# Side-chain replacements in a minibinder against a Gulosibacter putative pterin-4-alpha-carbinolamine dehydratase

Target sequence: MARISTEEAQRAVPNWRVGEDGLEVDLKAKDFREAFDFLTKIAELAEAQQHHPDFNVRYNRIWLRVMSHDIQGLSDRDIRFAQAAETVIEESGLERS

Starting binder, 76 residues: MSEKTREFLEKVDRILEEVAEQGSLEEMLELYEERKKELDREIKEFSAKEQIKLAWKVFKALFELMREWEEREKNQ

Computed backbone of the complex, before any changes:
């Protein structure tokens, strides 16, 4: 598992906010039910990849952050997770905020 | 499991029992959102790694509760 630079990560996930403390996205759903359904799909993804993001949901607003705590930085696992999550975002139709 | 973790999870269980007593999915979500503010404050007392694990445990427990409620609704 190799550390990934923020520049490499940004190129790999252009729609995500990239920092030393993780890959982040803020999303807006139509309502809480839609946000809940989206997070259910993210939970399944996290279990499948054995890599879990940090998250917060407040009404229809969702925040996700994925990072590799064991190396205190970004790795290939974070990129793969964010790319798979991006597909879920696109299929769900949630807005970026 | 630490005593702090057990106490947190017991509080989650009590909150979800209260949520389960509401009469509609909308009321359940409203109450959960209000109680979540308390859980969000308390979860900060844990390490970053534990916060993530606990947050997903709470979400999965809520998910199961809501799924069970929807199944009861269909079978009435």
């Amino acid at each position: 598992m190799a550390r990934i630079s923020t520049e490499e990560a940004q190129r790999a996930v252009p729609n995500w906010r990239v920092g030393e403390d993780g890959l982040e996205v803020d999303l807006k759903a139509k309502d809480f039910r839609e946000a809940f359904d989206f997070l259910t799909k993210i939970a399944e993804l996290a279990e499948a990849q054995q890599h879990h993001p940090d998250f917060n949901v407040r009404y229809n607003r969702i925040w996700l952050r994925v990072m590799s705590h064991d190396i205190q930085g970004l790795s290939d696992r974070d990129i793969r997770f964010a790319q798979a999550a991006e597909t879920v975002i696109e299929e769900s139709g949630l807005e970026r905020s | 499991m630490s005593e702090k973790t057990r106490e947190f999870l017991e509080k989650v269980d009590r909150i979800l029992e209260e949520v389960a007593e509401q009469g509609s999915l909308e009321e359940m979500l409203e109450l959960y959102e209000e109680r979540k503010k308390e859980l969000d404050r308390e979860i900060k007392e844990f390490s970053a790694k534990e916060q993530i694990k606990l947050a997903w445990k709470v979400f999965k427990a809520l998910f199961e509760l809501m799924r069970e409620w929807e199944e009861r609704e269909k079978n009435q």

The site combines a helical surface of the target, including Phe32, Phe36 and Leu39, with a strand running from Asp54 to Arg58 and nearby loops. The starting binder meets it mainly through helix 3.

All structures and binding outcomes here come from computation, not experiment. Each step modifies the baseline, the best design so far. Replaced residues always belong to the binder.

## 1. Lys36→Pro and Glu70→Leu

Lys36, in helix 2, grazes target Asn56 and Val57, while Glu70, in helix 3, forms a salt bridge with target Arg33. Carrying both replacements, the binder is impaired in predicted binding. It cannot be placed reliably on the target, so its contacts are unknown. Proline may disrupt helix 2, and leucine cannot pair with a charge.

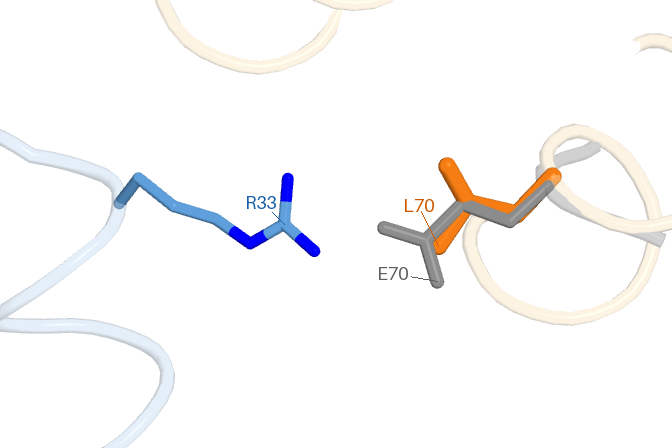
Glu70→Leu near target Arg33, overlaid on the earlier design's pose, with the old side chain gray, the new one orange and target residues blue. Dashes in these pictures mark polar contacts in a single prediction; the description keeps to bonds found in a majority of the models.

## 2. Ala55→Lys and Phe59→Leu

In helix 3, Ala55 touches target Phe55, and Phe59 rests against target Phe36, Leu39, Thr40 and Phe55. Predicted affinity rises sharply, and this variant becomes the baseline.

Lys55 still touches target Phe55, adding a hydrogen bond to its backbone and a salt bridge with target Asp54. Leu59 keeps only target Leu39 and Phe55, while binder Lys36 gains a hydrogen bond to target Asn56. The polar links plausibly anchor the binder to the strand, though the smaller leucine may also fit better.

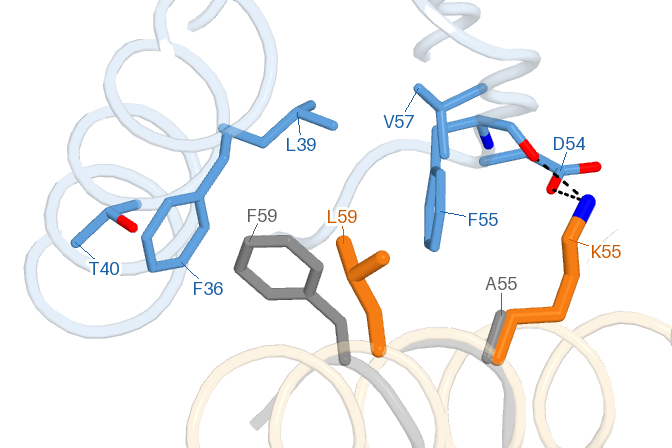
Ala55→Lys and Phe59→Leu with target Phe36, Leu39, Asp54 and Phe55.

## 3. Ile52→His and Met66→Trp

In helix 3, Ile52 lies against target His52 and Asp54, and Met66 against target Phe32. The variant is predicted to be far worse than the baseline. The histidine keeps both partners and tryptophan adds target Arg33, but binder Lys49 and Phe63 lose target His69 and Leu39, respectively. The new rings may shift the helix unfavorably.

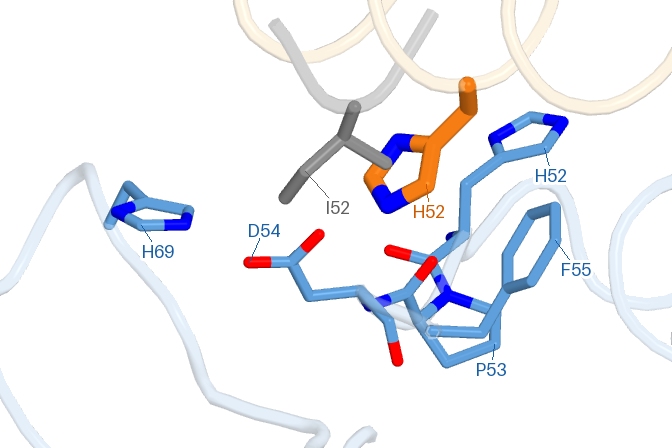
Ile52→His with target His52, Asp54 and His69.

## 4. Lys60→Arg and Phe63→Leu

In helix 3, Lys60 brushes target Ala43 and Glu47, and Phe63 contacts target Phe36 and Leu39. After these replacements, the binder is expected to bind about as before, and the baseline stands. Arg60 forms a salt bridge with target Glu47, and Leu63 trades target Leu39 for Thr40. Their effects may be small or may cancel.

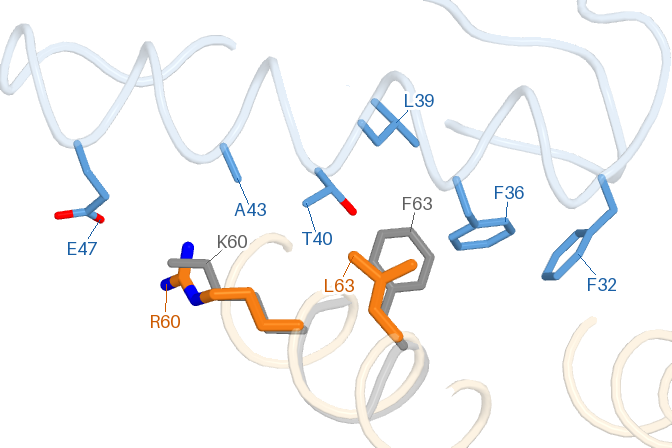
Lys60→Arg and Phe63→Leu with target Phe36, Leu39, Thr40 and Glu47.

## 5. Lys55→Arg and Glu70→Thr

Lys55 bonds to target Asp54 and the Phe55 backbone, and Glu70 pairs with target Arg33. Together, the replacements greatly hinder predicted binding. Arg55 keeps the lysine's contacts, but Thr70 only skims target Arg33, and binder Lys36 and Lys49 lose target Asn56 and His69, respectively. The missing salt bridge or arginine's bulk could be responsible.

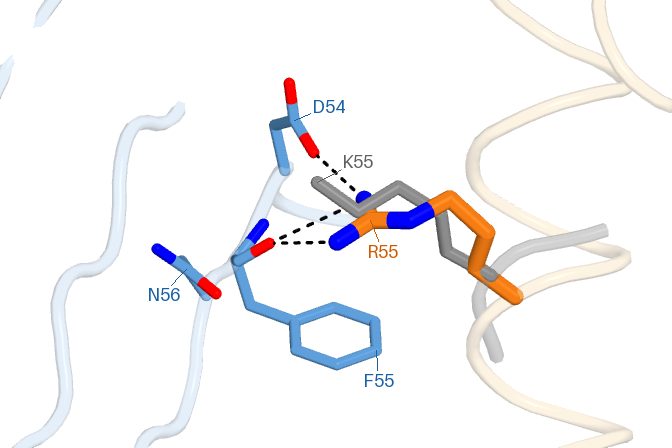
Lys55→Arg with target Asp54, Phe55 and Asn56.

## 6. Leu29→Val and Glu33→Lys

In helix 2, Leu29 contacts target Phe32, and Glu33 lies along target Arg58 and Tyr59. The pair is predicted to be strongly affinity-reducing. Neither new residue keeps a stable contact. Valine is probably too short, and lysine may be repelled by target Arg58.

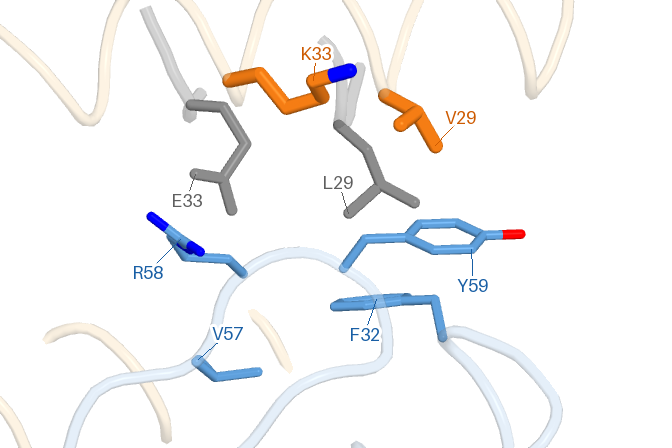
Leu29→Val and Glu33→Lys with target Phe32, Arg58 and Tyr59.

## 7. Leu29→Ile and Phe63→Leu

Leu29 touches target Phe32, and Phe63 touches target Phe36 and Leu39. With both replacements, the binder is improved in predicted binding and becomes the baseline.

Ile29 reaches target Phe32 and Tyr59, and Leu63 contacts target Phe36 and Thr40. Binder Glu30 now rests against target Tyr59 and hydrogen-bonds to it. Since Leu63 was part of a neutral pair in step 4, better seating of helix 2 is a plausible explanation, although neither replacement is tested alone.

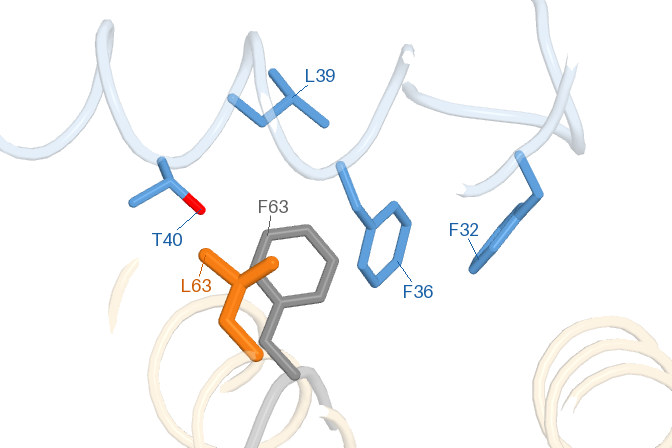
Phe63→Leu with target Phe36, Leu39 and Thr40.

## 8. Glu33→Pro and Ala48→Gly

Glu33 contacts target Arg58 and Tyr59, hydrogen-bonding to the latter's backbone, while Ala48, in helix 3, grazes target His69. Predicted affinity drops steeply. Both positions lose contact, and binder Glu30 leaves target Tyr59. Proline and glycine both tend to destabilize helices, which may loosen the interface.

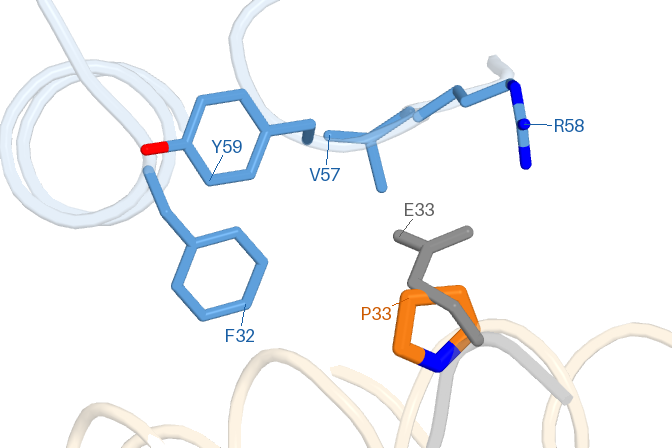
Glu33→Pro with target Arg58 and Tyr59.

## 9. Glu33→Gln and Lys55→Ala

Glu33 engages target Arg58 and Tyr59, and Lys55 engages target Asp54 and Phe55. Against the baseline, the computed result is far worse. Gln33 bonds to the target Val57 backbone instead, and Ala55 retains only nonpolar contact with target Phe55. Binder Glu30 and Lys36 also lose their hydrogen bonds to the target. Loss of the Lys55 anchor is a likely contributor, consistent with step 2.

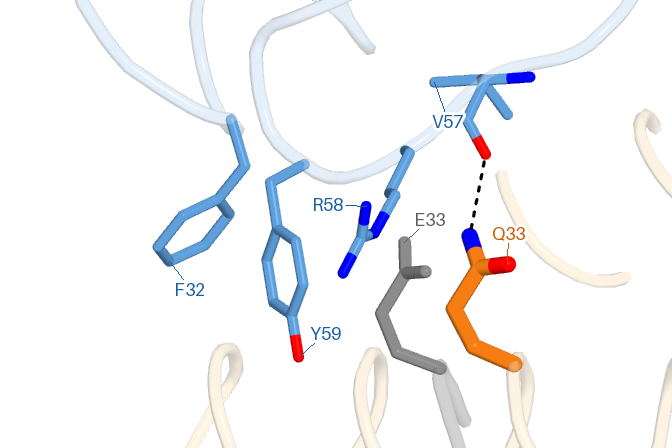
Glu33→Gln with target Val57, Arg58 and Tyr59.

## 10. Ile29→Phe and Lys60→His

Ile29 touches target Phe32 and Tyr59, and Lys60 forms a salt bridge with target Glu47 in this baseline. After the replacements, the binder is predicted to bind more loosely. Phe29 exchanges target Tyr59 for Phe36, and binder Glu30 also loses that tyrosine. His60, shorter and mostly uncharged, hardly reaches target Glu47. Either loss could explain the decline.

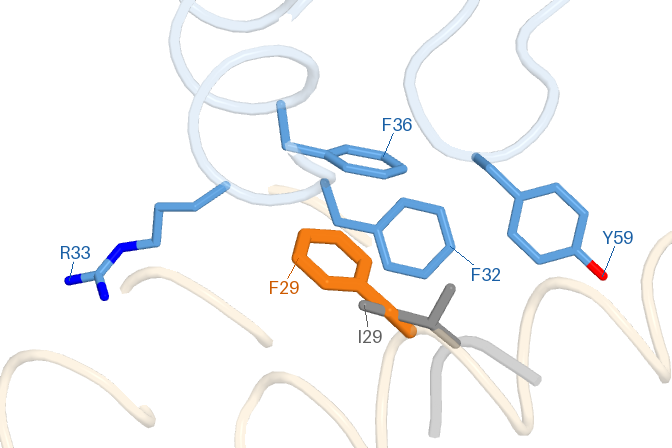
Ile29→Phe with target Phe32, Phe36 and Tyr59.

## 11. Trp56→Val and Leu63→Pro

Trp56, in helix 3, nestles among target Ile42, Ala43, His52, Pro53 and Phe55 and hydrogen-bonds to the Pro53 backbone. Leu63 contacts target Phe36 and Thr40. The pair severely hinders predicted binding, and no reliable bound arrangement emerges. Valine lacks tryptophan's surface and side-chain hydrogen-bond donor, and proline may kink the helix.

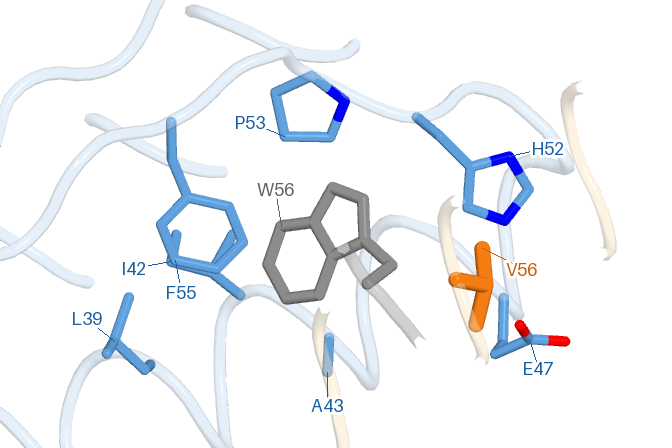
Trp56→Val with target Ile42, Ala43, His52, Pro53 and Phe55.

## 12. Glu33→Arg and Glu42→Leu

Glu33 contacts target Arg58 and Tyr59, whereas Glu42, also in helix 2, has no stable partner on the target. The change is predicted to reduce affinity. Arg33 only rests against target Tyr59, binder Glu30 loses that residue, and Leu42 makes no lasting contact. As in step 6, a positive charge seems ill-suited beside target Arg58.

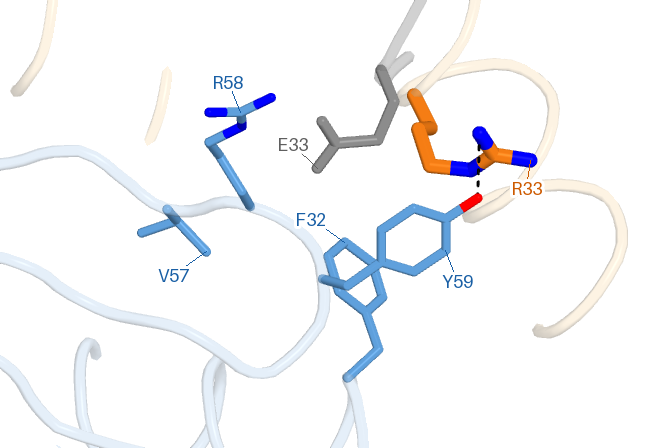
Glu33→Arg with target Arg58 and Tyr59.

## 13. Lys36→Arg and Met66→Ile

Lys36 hydrogen-bonds to target Asn56, and Met66 touches target Phe32 and Phe36. Carrying these replacements, the binder is essentially unchanged in predicted binding, so the baseline stays. Arg36 lies against the like-charged target Arg58, and Ile66 keeps only target Phe36. A new hydrogen bond from binder Lys55 to target Asn56 may compensate.

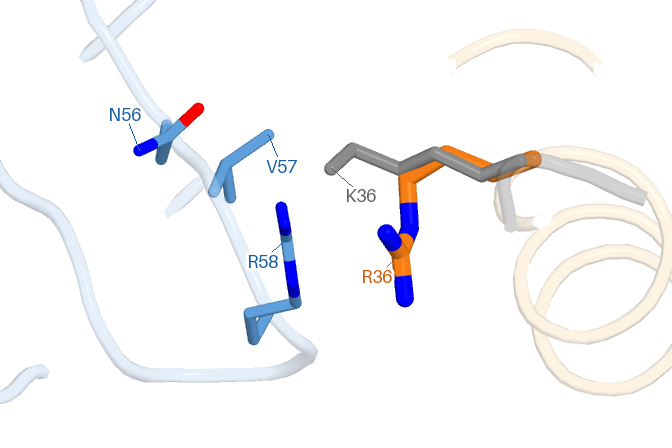
Lys36→Arg with target Asn56, Val57 and Arg58.

## 14. Val19→Ile and Glu33→Gln

Val19, in helix 1, has no persistent target contact, while Glu33 contacts target Arg58 and Tyr59. Predicted affinity goes up, and the variant becomes the baseline.

Ile19 stays off the interface, and Gln33 keeps both partners without the backbone hydrogen bond. Binder Tyr32 gains target Phe36, while binder Ile29 loses target Tyr59. These shifts do not clearly explain the gain. Glutamine's acceptance here does, however, point to Lys55→Ala as the main liability in step 9.

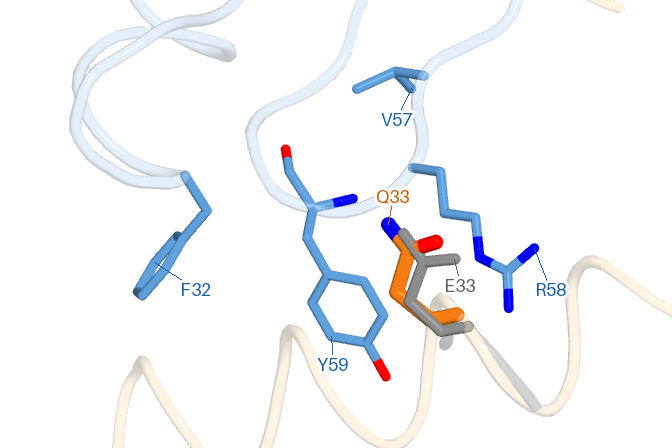
Glu33→Gln with target Phe32, Arg58 and Tyr59.

## 15. Leu25→Pro and Lys55→Arg

Leu25, in helix 2, brushes target Phe32 and Arg33, and Lys55 bonds to target Asp54 and the Phe55 backbone. The variant is predicted to be far worse than the baseline. Pro25 grazes only target Arg33, and binder Gln33 gains a bond to the target Val57 backbone. Arg55 keeps the salt bridge but loses its backbone bond. That bond survived in step 5, which also fared poorly, so arginine's shape may be the broader problem.

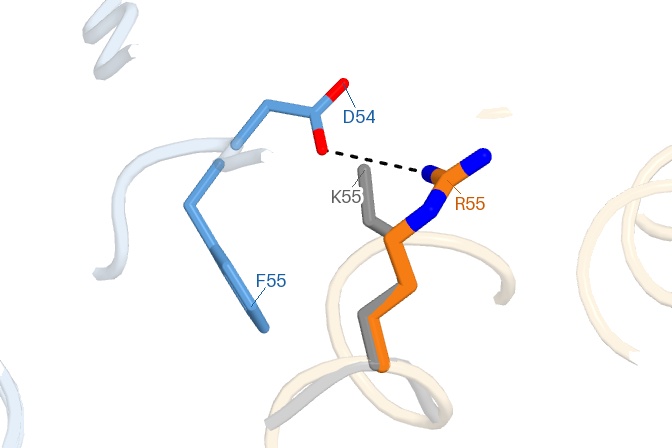
Lys55→Arg with target Asp54 and Phe55.

## 16. Leu25→Pro and Lys60→Ala

Leu25 lightly touches target Phe32 and Arg33, and Lys60 pairs with target Glu47. After these replacements, the binder is expected to bind more loosely. Pro25 again skims target Arg33 and binder Lys49 gains target His69, but Ala60 loses contact, a probable cost. With Pro25 common to both, the larger drop in step 15 suggests that Lys55→Arg is costlier than Lys60→Ala.

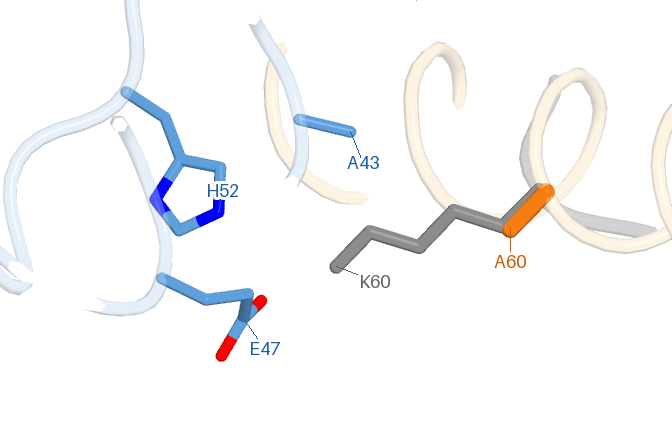
Lys60→Ala with target Ala43, Glu47 and His52.

## The resulting design and what the target favors

The best design comes from step 14 and is predicted to bind far better than the start, with a confidently modelled interface. It carries Val19→Ile, Leu29→Ile, Glu33→Gln, Ala55→Lys, Phe59→Leu and Phe63→Leu.

Final sequence: MSEKTREFLEKVDRILEEIAEQGSLEEMIELYQERKKELDREIKEFSAKEQIKLKWKVLKALLELMREWEEREKNQ

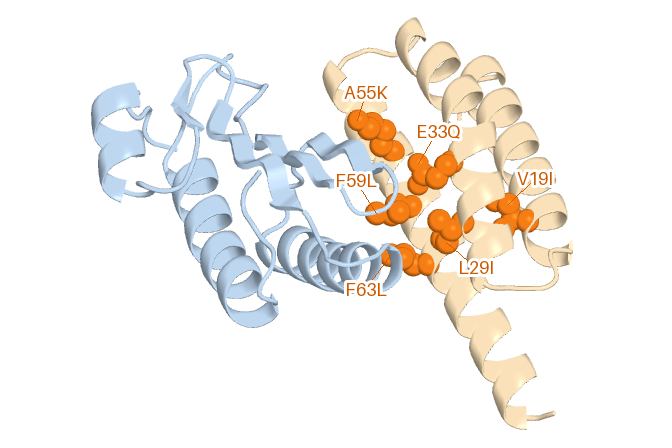
The final complex, with the target pale blue, the binder pale orange and side chains that differ from the start as orange spheres.

The predictions favor a large aromatic anchor, binder Trp56, between the target's helix and strand. Around it, binder Ile52, Leu59, Leu62, Leu63 and Met66 supply medium-sized nonpolar side chains, with the last three covering target Phe36. Binder Lys55 complements target Asp54 and the Phe55 backbone, and a long positive side chain at binder position 60 suits target Glu47.

On binder helix 2, the predictions favor Ile29 against target Phe32, Glu30 bonded to target Tyr59, Lys36 bonded to target Asn56, and glutamine or glutamate at position 33.

Because replacements come in pairs, individual preferences remain inferences. The predictions disfavor proline in the contacting helices, positive charge at binder position 33, arginine or alanine at 55, added rings at 29, 52 or 66, and shrinking Trp56 or removing the charge of Lys60 or Glu70.